The site on this target, a Dabb family protein from Actinomycetes, posed a problem of mixed chemistry: a binder had to cover hydrophobic side chains on a helical surface while accommodating the charged and polar groups among them. All structures and outcomes described here are predictions from a structural model, unverified by experiment.

Target sequence: MLRHIVLVKSDHPEVEKVLNDLPSLIGQVPGLVEVTVAQDHGSMNRGYDRLFILDFDGPDSLAGWDVHPVHTPIRDTLLALAELIVFDIEAGGDLRQSTPGATHGATEV

Starting nanobody: QVQLQESGGGLVQAGGSLRLSCAASGSTISTHAMTWYRQAPGKQREWVATMFVAIGSYYASSVEGRFTLSRDNAKNTVYLQMNSLKPEDTAVYYCNLVKGGNQYWGQGTQVTVSS

The two are predicted to dock like this:
Amino acid sequence: MLRHIVLVKSDHPEVEKVLNDLPSLIGQVPGLVEVTVAQDHGSMNRGYDRLFILDFDGPDSLAGWDVHPVHTPIRDTLLALAELIVFDIEAGGDLRQSTPGATHGATEV
Amino acid sequence: QVQLQESGGGLVQAGGSLRLSCAASGSTISTHAMTWYRQAPGKQREWVATMFVAIGSYYASSVEGRFTLSRDNAKNTVYLQMNSLKPEDTAVYYCNLVKGGNQYWGQGTQVTVSS
């Protein structure tokens, strides 16, 4: 599974409207399996205080997103009105560590 | 809480038209994308069309040029105008709204297109 992660820096109200449209891509973009839109609550973001994550079931689906008709107005609006930092990662290949047998509730904030 | 109610379905001959309505309560539709899906018996639910807030309206290739989305913000209602209907358009049509990480669905309205 591939995670397409975009950090967003903008105070333009049209950017916020685009971000609010993103969850509705589910069901119309082939192989898009999850959409996350979030606010950073930290102080180290250098103005990139919004992010979104598009989770794809594989590289073919991510490539299909790149040419999908709905992608163009999203990309064009964001590039015109925001600064972006873009990551693409493999969710299953990342280094990670969990506390054995414990829940993550107390440490997930 | 958000509730959606579809209406306007019925029986129509091929080549005919219907206008579906999706009335919303518990949320303002002007600030959320509104989507239509359809499901024929024994088939998976299929995306039909989405009216986005910022980026316009988009249609499945099977309905492009025949179906049109519109919105009446005063009535908090989205419409799907379906023209040049085909037997393949026969399905239960559902409207959908995504808010706060949750999907909200109507109960659906039956559309039957006879040949």

Residues are numbered sequentially along each chain, not by an antibody scheme. At the start, the binder's CDR2 made most of the contacts. Phe52 lay against the target's Asp21, Ser24, Leu25, Gln28 and Val70, while the backbone of Val53 and Ala54 hydrogen-bonded to its Asp21. Each candidate was built from the current lead and compared with it.

Our model estimated that Thr28Ala/Gln103His diminished binding. Neither original residue, in CDR1 and CDR3 respectively, had held a steady target contact, yet the candidate could not be placed reliably. The contacts offered no explanation, and the starting design remained the lead.

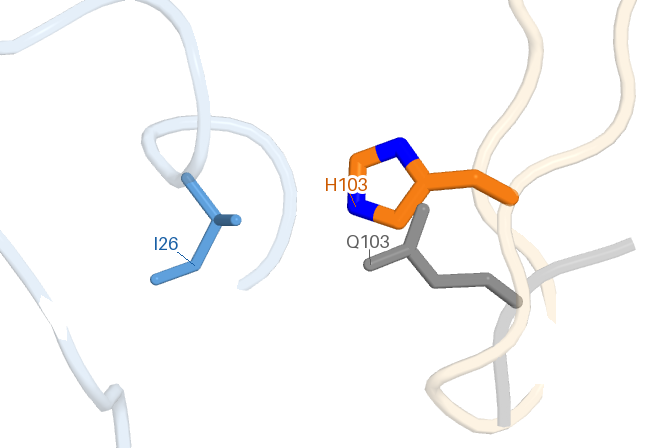
Gln103His beside the target's Ile26, with the old side chain in gray, the new one in orange and target residues in blue. Throughout, dashed lines are the polar contacts of just the one model drawn; the description keeps to bonds found in a majority of the models.

Phe52Asn/Val53Lys/Tyr58Val/Gln103Trp in the binder was predicted to weaken binding greatly and was dropped. No dependable pose remained. It removed the central ring at 52 and the ring covering the target's Val70, and put a positive charge where Val53 had met the target's Lys17. Any of these could have contributed.

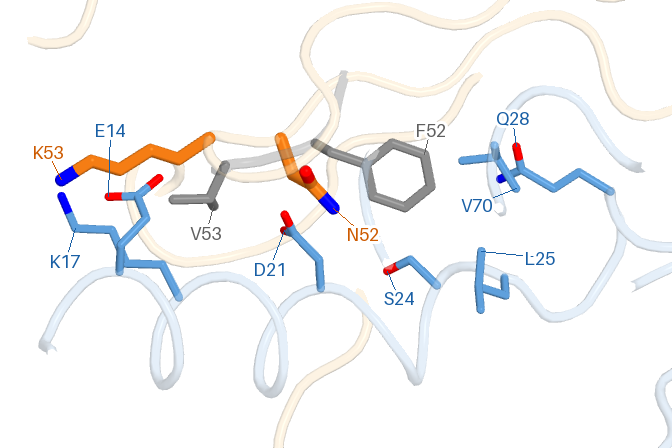
Phe52Asn and Val53Lys laid onto the earlier pose, with target Glu14, Lys17, Asp21, Ser24, Leu25, Gln28 and Val70.

Ser57Thr/Tyr58Lys/Gly101Ala/Asn102Val seemed, in the model, to hurt binding and was not kept. Lys58 still reached the target's Val70, and the other positions made no steady contact before or after. A flexible, charged chain may cover valine less well than a ring, but that mutation was not isolated.

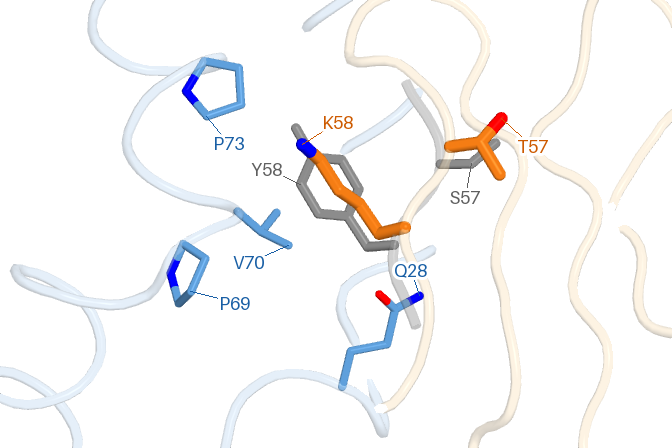
Tyr58Lys and Ser57Thr with target Gln28, Pro69, Val70 and Pro73.

The model estimated that Ile29Val left binding about the same. This CDR1 position had no steady target contact with either side chain, consistent with one methyl group mattering little. The lead was unchanged.

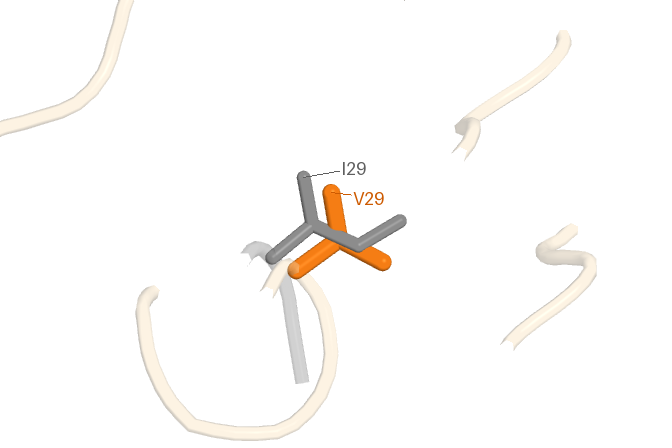
Ile29Val, with no target residue close enough to draw.

Ile55Leu/Tyr58Asp was predicted to weaken binding and was set aside. The binder's Ile55 had rested against the target's Pro73 and Ile74, and Tyr58 against its Val70, whereas the candidate's pose was uncertain. Altered branching and a carboxylate beside this hydrophobic patch were both plausible causes.

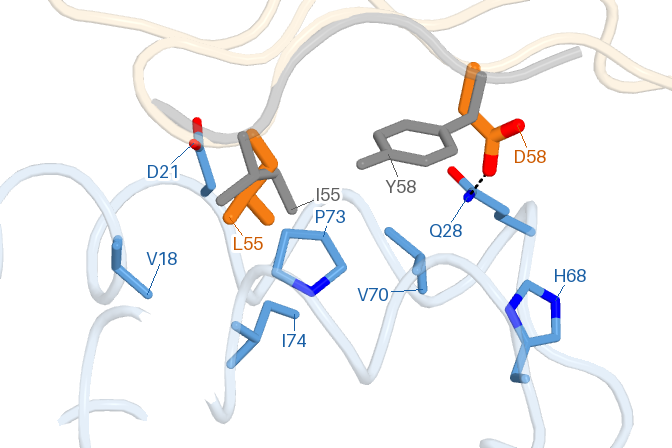
Ile55Leu and Tyr58Asp with target Val18, Asp21, Gln28, His68, Val70, Pro73 and Ile74.

Ala33Ser/Met34Val/Gly101Ala/Gln103His appeared to help predicted binding and became the current lead. In CDR1, Ala33 had only grazed the target's Asp21 and Ser24, whereas the Ser33 hydroxyl hydrogen-bonded to Asp21. His103 bonded to the backbone of the target's Pro23, while positions 34 and 101 still made no steady contact. The binder's Trp47 gained a bond to Gln28 as Phe52 lost contact with Ser24 and Gln28. The new polar contacts may have helped, but no single mutation could be credited.

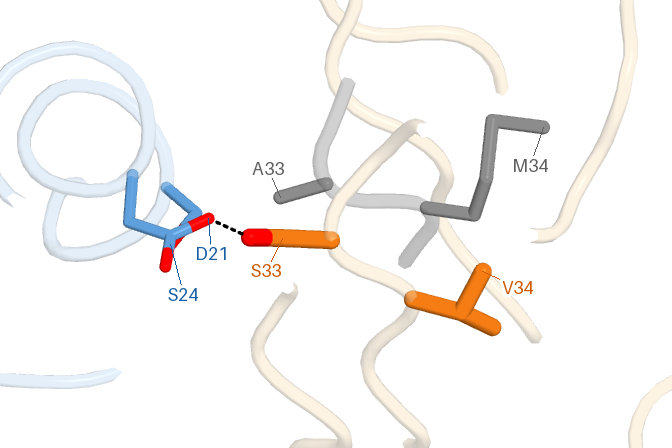
Ala33Ser and Met34Val with target Asp21 and Ser24.

Our model estimated that Thr31Glu/His103Asn boosted binding, and both mutations were carried forward. Neither new residue contacted the target steadily, and the bond to its Pro23 disappeared, so that bond was evidently dispensable. The binder's Phe52 regained the target's Ser24 and Gln28, and Trp47 shifted against Gly27. Why the gain arose was unclear.

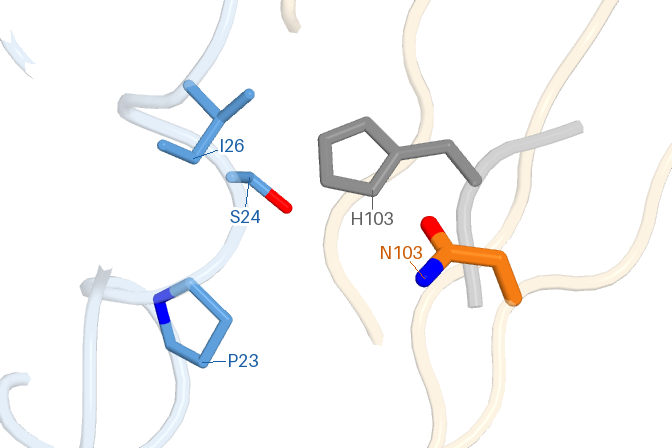
His103Asn with target Pro23, Ser24 and Ile26.

Gly100Asp in the binder's CDR3 was predicted to weaken binding sharply and was rejected. Neither residue made a steady target contact, so the interface did not explain the loss. The loop may need a backbone geometry that glycine adopts more easily.

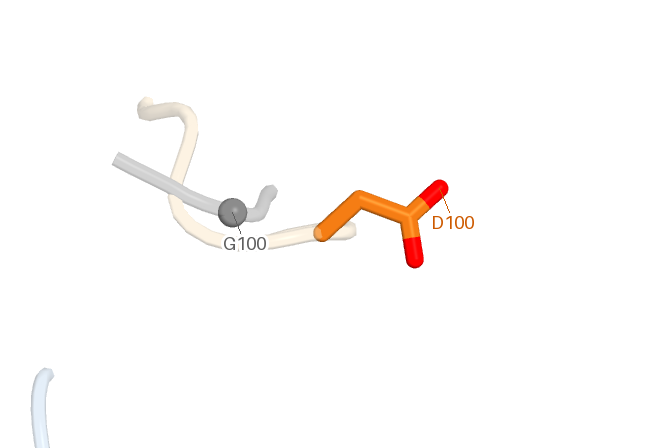
Gly100Asp, with no target residue close enough to draw.

Val53Arg seemed to hurt modelled binding severely and was discarded. Valine had sat near the target's Lys17, its backbone bonded to Asp21, and arginine gave no reliable pose. Together with the earlier lysine candidate, this suggested that a long cation fits poorly beside Lys17, despite the nearby aspartate.

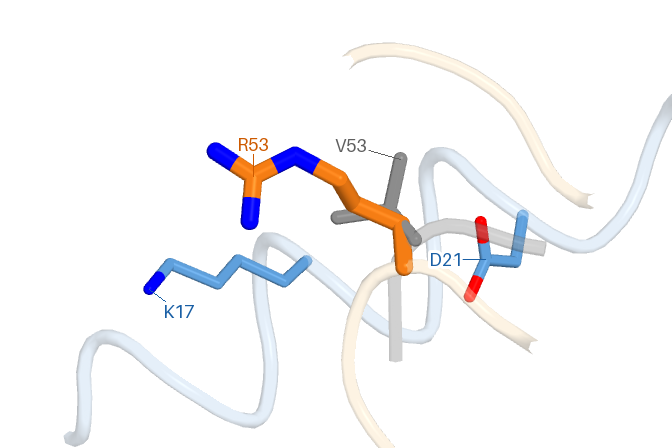
Val53Arg with target Lys17 and Asp21.

The model estimated that Thr50Pro/Ala54Leu greatly diminished binding, so the lead stood. The binder's Thr50 had hydrogen-bonded to the target's Gln28, while Ala54 fitted against Lys17 and Val18 and bonded to Asp21. No trustworthy pose survived. Proline could have distorted the strand, or leucine could have crowded the helix.

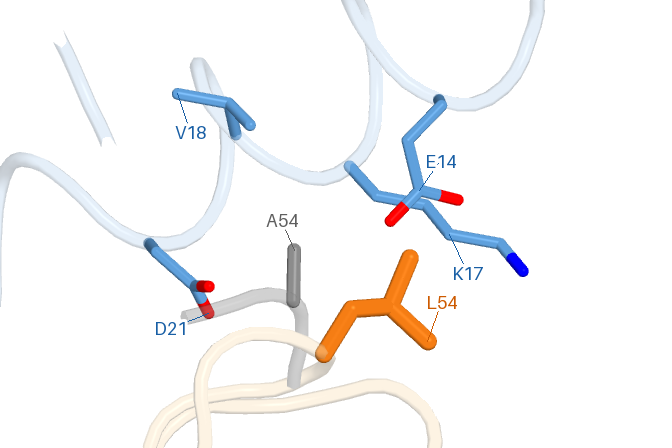
Ala54Leu laid onto the earlier pose, with target Glu14, Lys17, Val18 and Asp21.

Ile55Pro was computed to weaken binding drastically and was not retained. Ile55 had touched the target's Pro73 and Ile74 and by then also made a backbone hydrogen bond to Asp21. Proline lacks the amide hydrogen for such a bond and constrains the loop, which probably explains why the pose became unreliable.

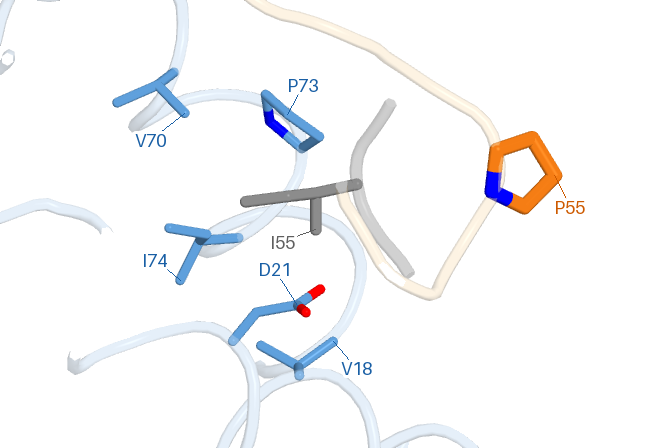
Ile55Pro laid onto the earlier pose, with target Val18, Asp21, Val70, Pro73 and Ile74.

Ser57Thr seemed to help binding in the model and became the current lead. Neither residue touched the target steadily, but the binder's Ile55 gained contact with the target's Val18 and Asp21, while Val53 lost Lys17. The branched threonine may have steadied CDR2. Its earlier appearance in a weaker candidate had involved three other mutations and a different lead.

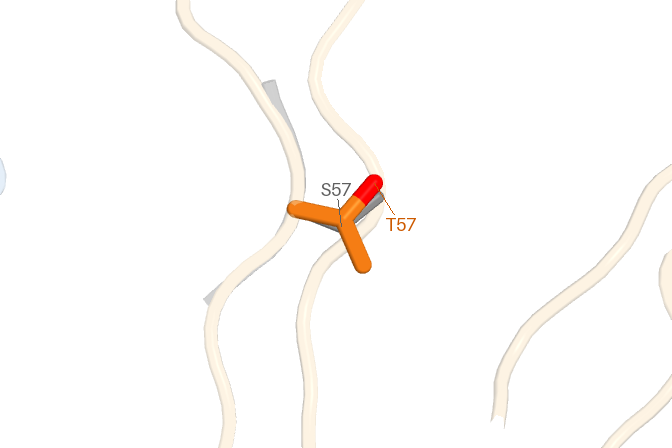
Ser57Thr, with no target residue close enough to draw.

Our model estimated that Phe52Tyr boosted binding, and it was carried forward. The ring stayed against the target's Asp21, Ser24, Leu25 and Val70, and the residue now hydrogen-bonded to Gln28. The binder's Tyr58 also reached Gln28, while Thr50 lost its bond to that residue and Tyr37 traded a bond to the target's Ile26 backbone for contact with Gly27. Tyrosine apparently suited a spot needing both hydrophobic cover and a polar partner.

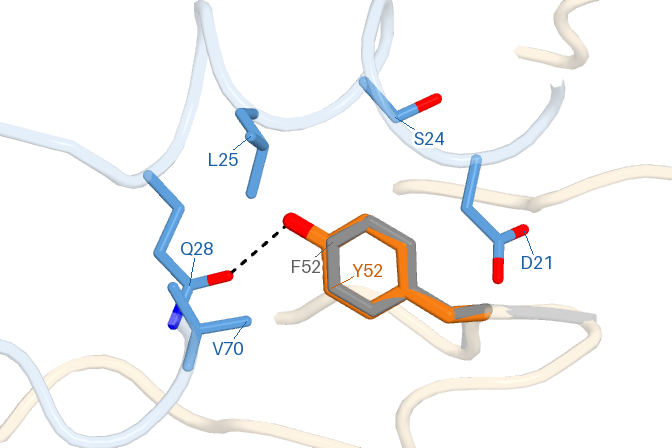
Phe52Tyr with target Asp21, Ser24, Leu25, Gln28 and Val70.

Ser33Trp/Tyr52His was predicted to weaken binding greatly and was dropped. The binder's Ser33, by then hydrogen-bonded to the target's Ser24, became far bulkier, while the central tyrosine became a smaller, more polar ring. The candidate had no dependable pose, and crowding could not be separated from lost packing.

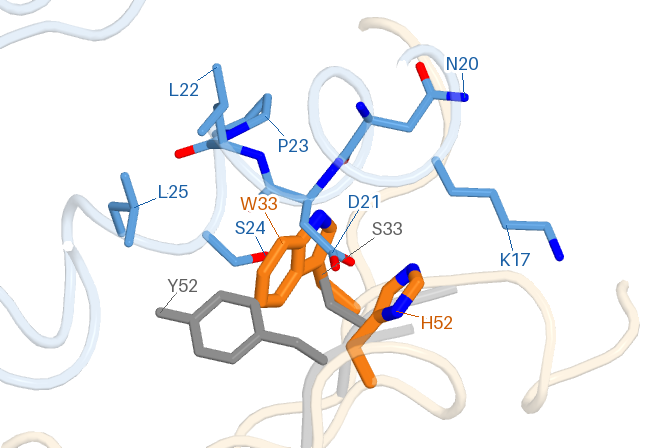
Tyr52His and Ser33Trp laid onto the earlier pose, with target Lys17, Asn20, Asp21, Leu22, Pro23, Ser24 and Leu25.

Thr35Tyr appeared to hurt predicted binding badly and was rejected. This CDR1 threonine had only brushed the target's Ser24, and with tyrosine the binder could not be placed reliably. There was probably too little room for a ring.

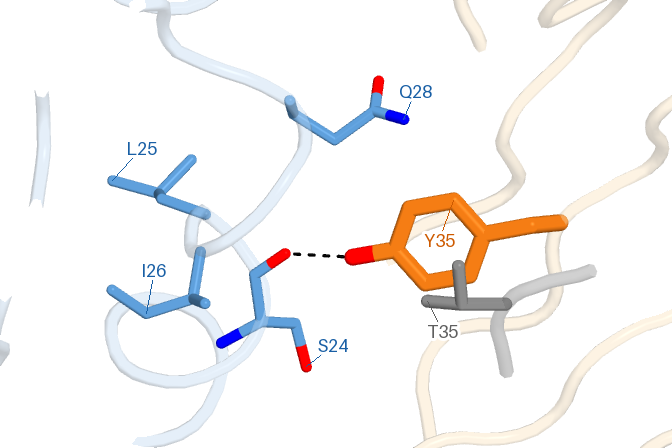
Thr35Tyr with target Ser24, Leu25, Ile26 and Gln28.

The model estimated that Val98Ser made little difference to binding, and it was not adopted. Both CDR3 side chains only skimmed the target's Pro23 and Ser24. The binder's Tyr37 and Tyr52 gained bonds to the target's backbone, and Tyr37 lost contact with Gly27, with no clear net benefit.

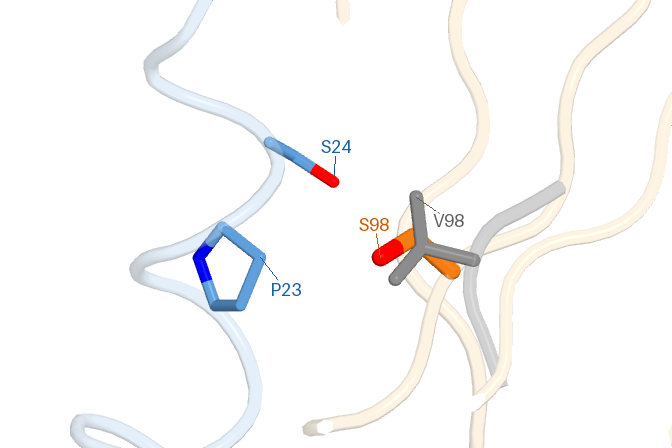
Val98Ser with target Pro23 and Ser24.

The best design was therefore the Phe52Tyr candidate, which carried Thr31Glu/Ala33Ser/Met34Val/Phe52Tyr/Ser57Thr/Gly101Ala/Gln103Asn. It had a confidently modelled interface and was predicted to bind far better than the start.

Final nanobody: QVQLQESGGGLVQAGGSLRLSCAASGSTISEHSVTWYRQAPGKQREWVATMYVAIGTYYASSVEGRFTLSRDNAKNTVYLQMNSLKPEDTAVYYCNLVKGANNYWGQGTQVTVSS

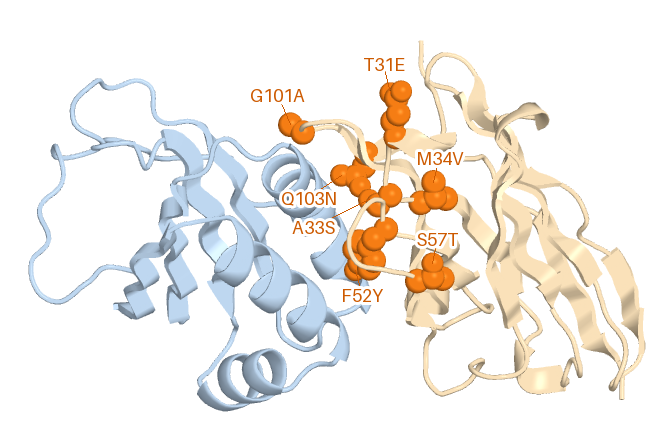
The final complex, with the target in pale blue, the binder in pale orange and side chains differing from the start as orange spheres.

The predictions favored an interface carried by the binder's CDR2. Position 52 did best as tyrosine, covering the target's Leu25 and Val70 while bonding to Gln28. The backbone of binder residues 53 to 55 engaged the target's Asp21, with compact Val53 and Ala54 and with Ile55 against the target's Val18, Val70, Pro73 and Ile74. Threonine at 57 appeared to help indirectly. The binder's Tyr58 covered the target's Pro69 and Val70, and framework Tyr37 and Trp47 lay over its Gly27. A small hydroxyl at binder position 33 suited the target's Ser24, although the evidence for 33, 54 and 58 came only from combined mutations.

The predictions argued against a long cation at binder position 53, proline at 55, a large ring at 35 and aspartate in place of Gly100. Less conclusively, they disfavored bulk at 33 or 54, proline at 50, smaller polar residues at 52 and loss of the ring at 58.